Student: The target is the BTB domain of human SANT and BTB domain regulator of class switch recombination: MVIHVCDEAKNLKEDFTCPRDLLISEMKYFAEYLSMDAQRWEEVDISVHCDVHIFNWLIKYIKRNTKENKDCEMPTLEPGNVISILISSEFLKMDSLVEQCIQYCHKNM

The starting binder is this nanobody: QLQLVESGGGLVQAGGSMRLSCAASRNIDDLVMGWHRQAPGKQRELVAKIDNLAEAYADSVKGRFTISRDNTKNTVYLQMNSLKVEDTAVYYCAALDKSNNRLYWGQGTQVTVSS

Numbering each chain sequentially, how does the binder sit?

Tutor: All structures and binding effects here are computed, not measured. The binder's CDR2 and adjoining framework pair backbone to backbone with the target from Glu43 to His49, mostly a strand. Binder Lys49 and Asp51 meet the target's helical Tyr33, with Asp51 also hydrogen bonding to target Tyr29. Binder Val32, His36, Leu96 and Leu103 gather around target Met36.

Student: What does Leu103Tyr do in CDR3?

Tutor: Predicted binding is about unchanged, so leucine stays. Tyrosine trades packing against target Met36 for hydrogen bonds to that residue's backbone and to target Asp37, apparently an even exchange.

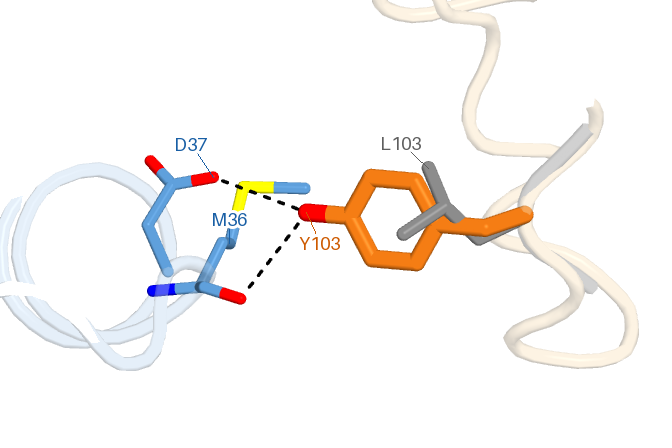
Leu103Tyr beside target Met36 and Asp37, with the old side chain gray and overlaid on the new pose, the new one orange and target residues blue. Each close-up shows one of several predicted models, with close polar atoms joined by dashes; some don't hold up in repeat predictions, and the text doesn't count them.

Student: And Asp51Phe+Leu53Tyr in CDR2?

Tutor: The pair is predicted to impair binding greatly. Both original residues lie against target Tyr29, and Leu53 also touches target Val48. The variant has no reliable pose, so the rings' contacts and each one's share of the loss are unknown.

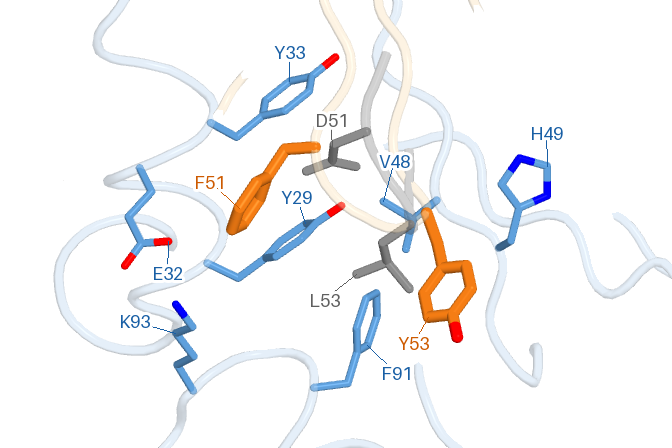
Asp51Phe+Leu53Tyr with target Tyr29, Tyr33, Val48 and His49.

Student: What about Asp51Ile alone?

Tutor: It is predicted to impair binding severely, and the binder cannot be placed with confidence. Isoleucine's side chain cannot accept a hydrogen bond from target Tyr29, which suggests that this polar contact matters.

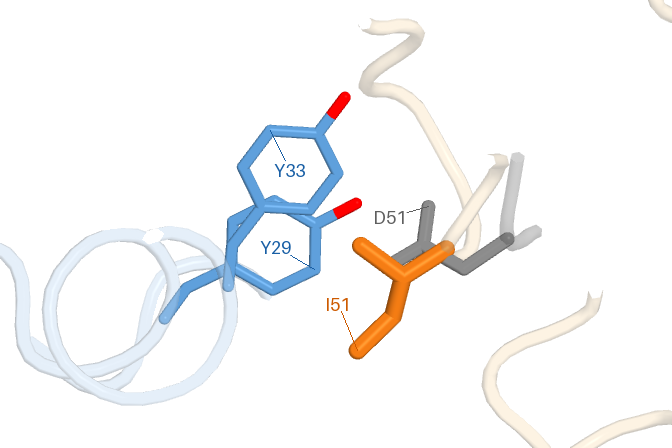
Asp51Ile with target Tyr29 and Tyr33.

Student: How does Leu53Thr fare?

Tutor: This substitution is predicted to impair binding, leaving the pose uncertain. Leucine covers target Tyr29 and Val48, and the shorter, more polar threonine probably suits that hydrophobic patch less well.

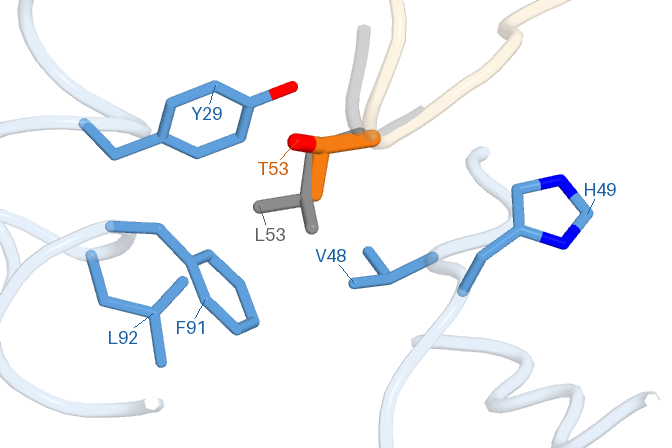
Leu53Thr with target Tyr29, Val48, His49 and Phe91.

Student: What happens with Gly34Ala+Asp51Ile?

Tutor: Together they are predicted to impair binding greatly. Binder Gly34, in CDR1, only grazes target Met36. With no dependable pose, the added methyl's contacts are unknown, but it does not rescue Asp51Ile.

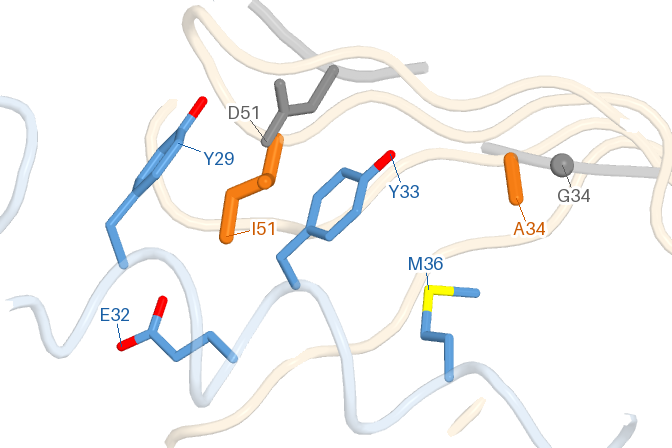
Gly34Ala+Asp51Ile with target Tyr29, Tyr33 and Met36.

Student: And Glu55Ser in CDR2?

Tutor: Serine is predicted to impair binding. The backbone hydrogen bond to target Ser47 survives, but glutamate's packing against target Ser47 and His49 goes, as does its hydrogen bond to the histidine. Serine seems too short to reach along the strand.

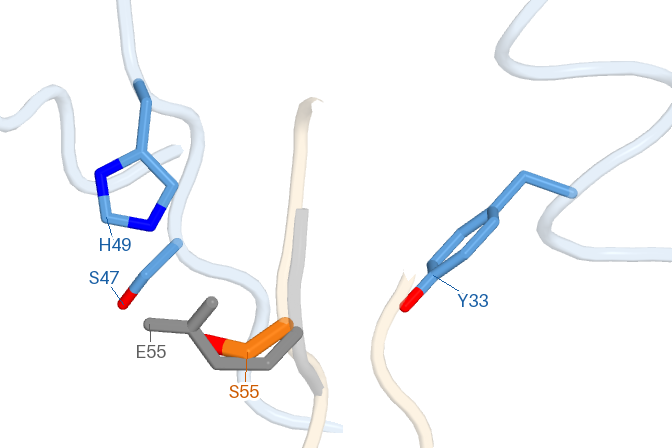
Glu55Ser with target Tyr33, Ser47 and His49.

Student: What comes of Val32Ile+Lys49Ser?

Tutor: This variant is predicted to improve binding and becomes the best design so far. In CDR1, Ile32 touches target Tyr33 and Met36, as valine does. In CDR2, Ser49 gives up lysine's salt bridge to target Asp37 and its contact with Met36, and its side chain hydrogen bonds to the Tyr33 side chain instead of the backbone. Binder Ile50 gains a backbone hydrogen bond to that tyrosine, and binder Leu46 now meets target Asp37. The smaller serine may let the surfaces settle together, though neither substitution can be credited alone.

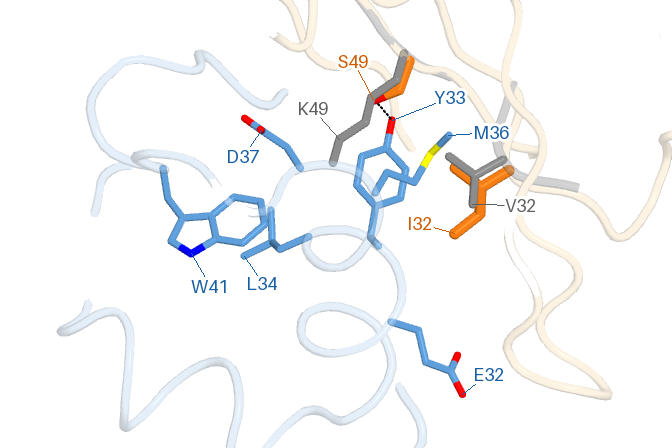
Val32Ile+Lys49Ser with target Tyr33, Met36 and Asp37.

Student: Building on that, what does Glu55Arg+Ala58Lys do?

Tutor: It leaves predicted binding about level and is not kept. Arg55 retains the hydrogen bonds to target Ser47 and His49. Lys58, in CDR2, forms a salt bridge with target Glu43, which alanine hardly reaches. Reach and hydrogen bonding may matter more than charge at position 55, although the two substitutions could offset each other.

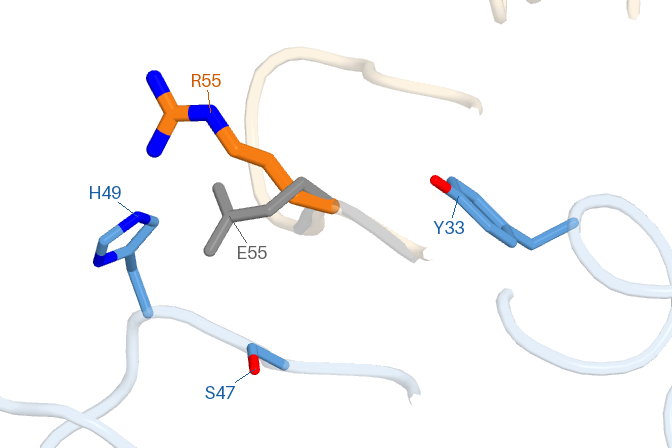
Glu55Arg with target Tyr33, Ser47 and His49.

Student: How about Ala54Met in CDR2?

Tutor: Methionine is predicted to impair binding. Alanine rests against target Tyr33 and Val48. Methionine also reaches target Tyr29, Phe30 and Ile46, while binder Ile50 loses its hydrogen bond to Tyr33. The extra bulk may disturb a close fit despite touching more of the target.

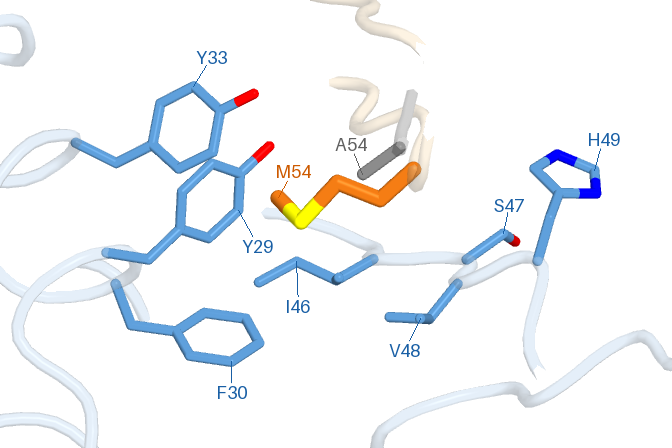
Ala54Met with target Tyr29, Phe30, Tyr33, Ile46 and Val48.

Student: And Leu53Ile?

Tutor: Binding is predicted to stay much the same, so leucine remains. Isoleucine keeps the contact with target Tyr29 and the backbone bond to target His49, while exchanging target Val48 for Phe91. A hydrophobic side chain of the same size seems to serve equally well.

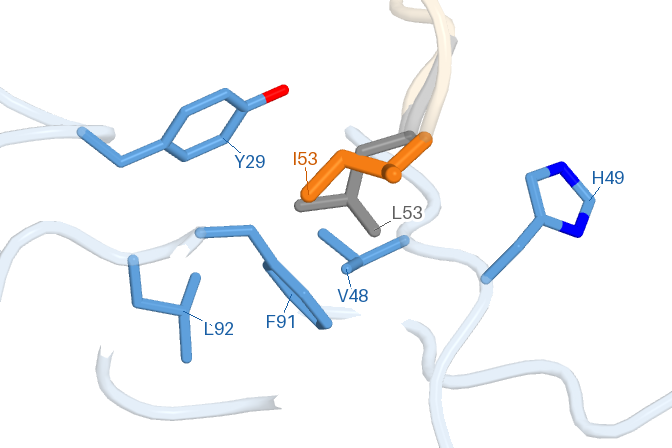
Leu53Ile with target Tyr29, Val48, His49 and Phe91.

Student: What does Leu53Trp+Ala94Phe do?

Tutor: The combination is predicted to impair binding. Trp53 keeps the backbone pairing but leaves target Tyr29 and Val48 for Phe91. In CDR3, Phe94 presses against target Met36, which alanine only brushes. Meanwhile binder Ile32 loses Met36, and binder Ile50 and Asp51 lose contacts with target Tyr33, though binder Ala54 gains target Tyr29. Either large ring could be displacing its neighbours.

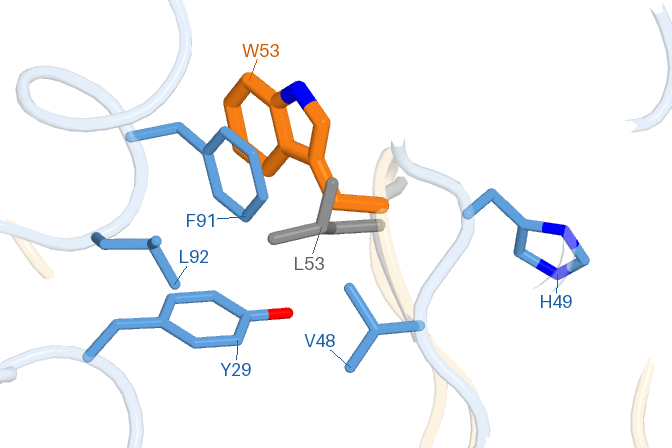
Leu53Trp with target Tyr29, Val48, His49 and Phe91.

Student: How does Asp51Leu fare?

Tutor: It is predicted to impair binding sharply, with no trustworthy pose. Leucine resembles aspartate in shape but lacks its carboxylate. As with isoleucine, hydrophobic bulk appears unable to replace the hydrogen bond to target Tyr29.

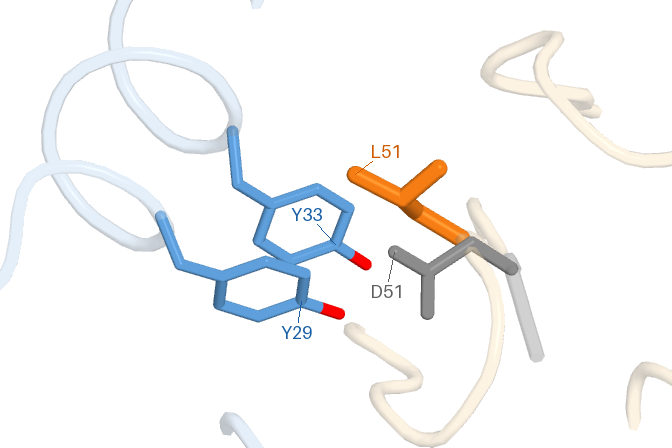
Asp51Leu with target Tyr29 and Tyr33.

Student: What about Leu103Ala?

Tutor: Shortening this side chain is predicted to impair binding. Alanine loses target Met36 and finds no lasting partner, and new contacts from binder Ala54 to target Tyr33 and Ile46 do not compensate. Since tyrosine is tolerated, position 103 probably needs enough length to reach Met36.

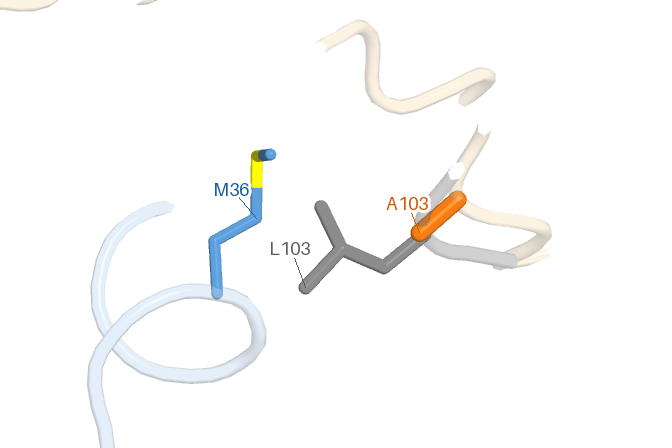
Leu103Ala with target Met36.

Student: And Ala56Ser in CDR2?

Tutor: Predicted binding hardly moves, and alanine stays. Serine preserves the packing against target Tyr33 and Ile46 and adds hydrogen bonding to the tyrosine, but binder Ile50 loses its own bond there. The gain and loss may cancel.

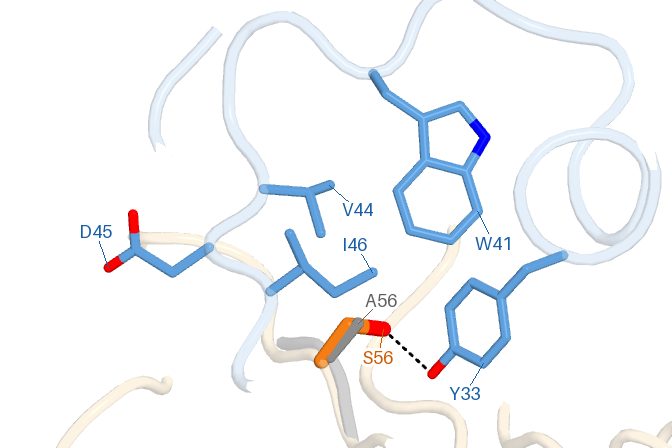
Ala56Ser with target Tyr33 and Ile46.

Student: What happens with Ala54Thr?

Tutor: Threonine is predicted to improve binding, making this the best design so far. It keeps alanine's contacts with target Tyr33 and Val48 and adds a hydrogen bond to target Tyr29. Unlike methionine, it seems compact enough to fit while offering the tyrosine a polar partner.

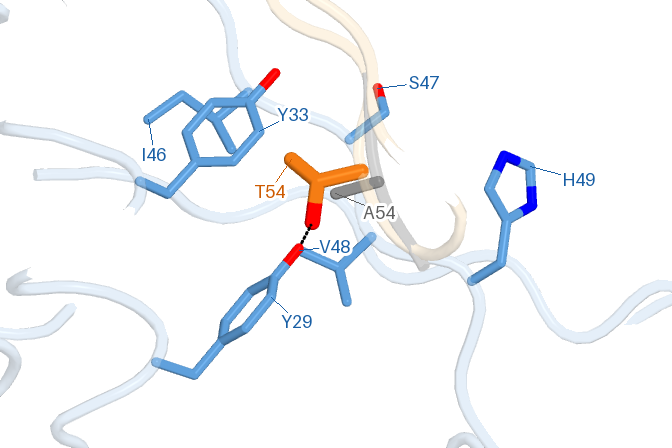
Ala54Thr with target Tyr29, Tyr33 and Val48.

Student: And Asp51Gly+Thr54Pro?

Tutor: That pair is predicted to impair binding greatly, and no reliable pose emerges. Both side chains that hydrogen bond to target Tyr29 are removed, and flexible glycine and rigid proline may also reshape CDR2. Their effects cannot be separated.

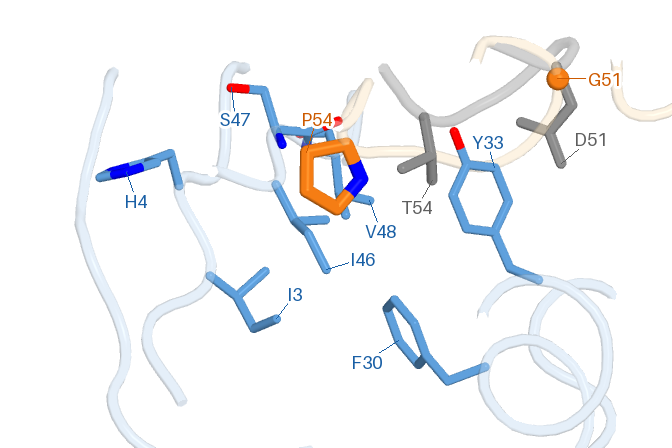
Asp51Gly+Thr54Pro laid onto the earlier design's pose, with target Phe30, Tyr33, Ile46 and Val48.

Student: Which design is best overall?

Tutor: The one carrying Val32Ile+Lys49Ser+Ala54Thr. It is predicted to bind far better than the start, with a confidently modelled interface: QLQLVESGGGLVQAGGSMRLSCAASRNIDDLIMGWHRQAPGKQRELVASIDNLTEAYADSVKGRFTISRDNTKNTVYLQMNSLKVEDTAVYYCAALDKSNNRLYWGQGTQVTVSS

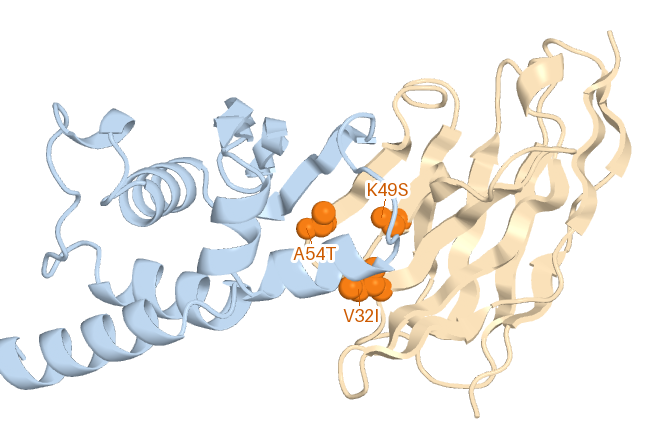
The whole final complex, with the target pale blue, the binder pale orange and the Val32Ile+Lys49Ser+Ala54Thr side chains as orange spheres.

Student: So what does this target want from a binder?

Tutor: The predictions favor a CDR2 that pairs with the target's strand and offers compact polar side chains to target Tyr29 and Tyr33. In the binder, that means Asp51, Thr54 and Ser49, the last supported only in combination with Ile32. They also favor leucine or isoleucine at 53, a long hydrogen-bonding side chain at 55 for target His49, and leucine or tyrosine at 103 to reach target Met36.

They disfavor hydrophobic replacements for Asp51, methionine at 54, and short side chains at 53, 55 or 103. Aromatic rings at 53 are suspect, though seen only in paired substitutions. Extra contacts alone do not guarantee better predicted binding.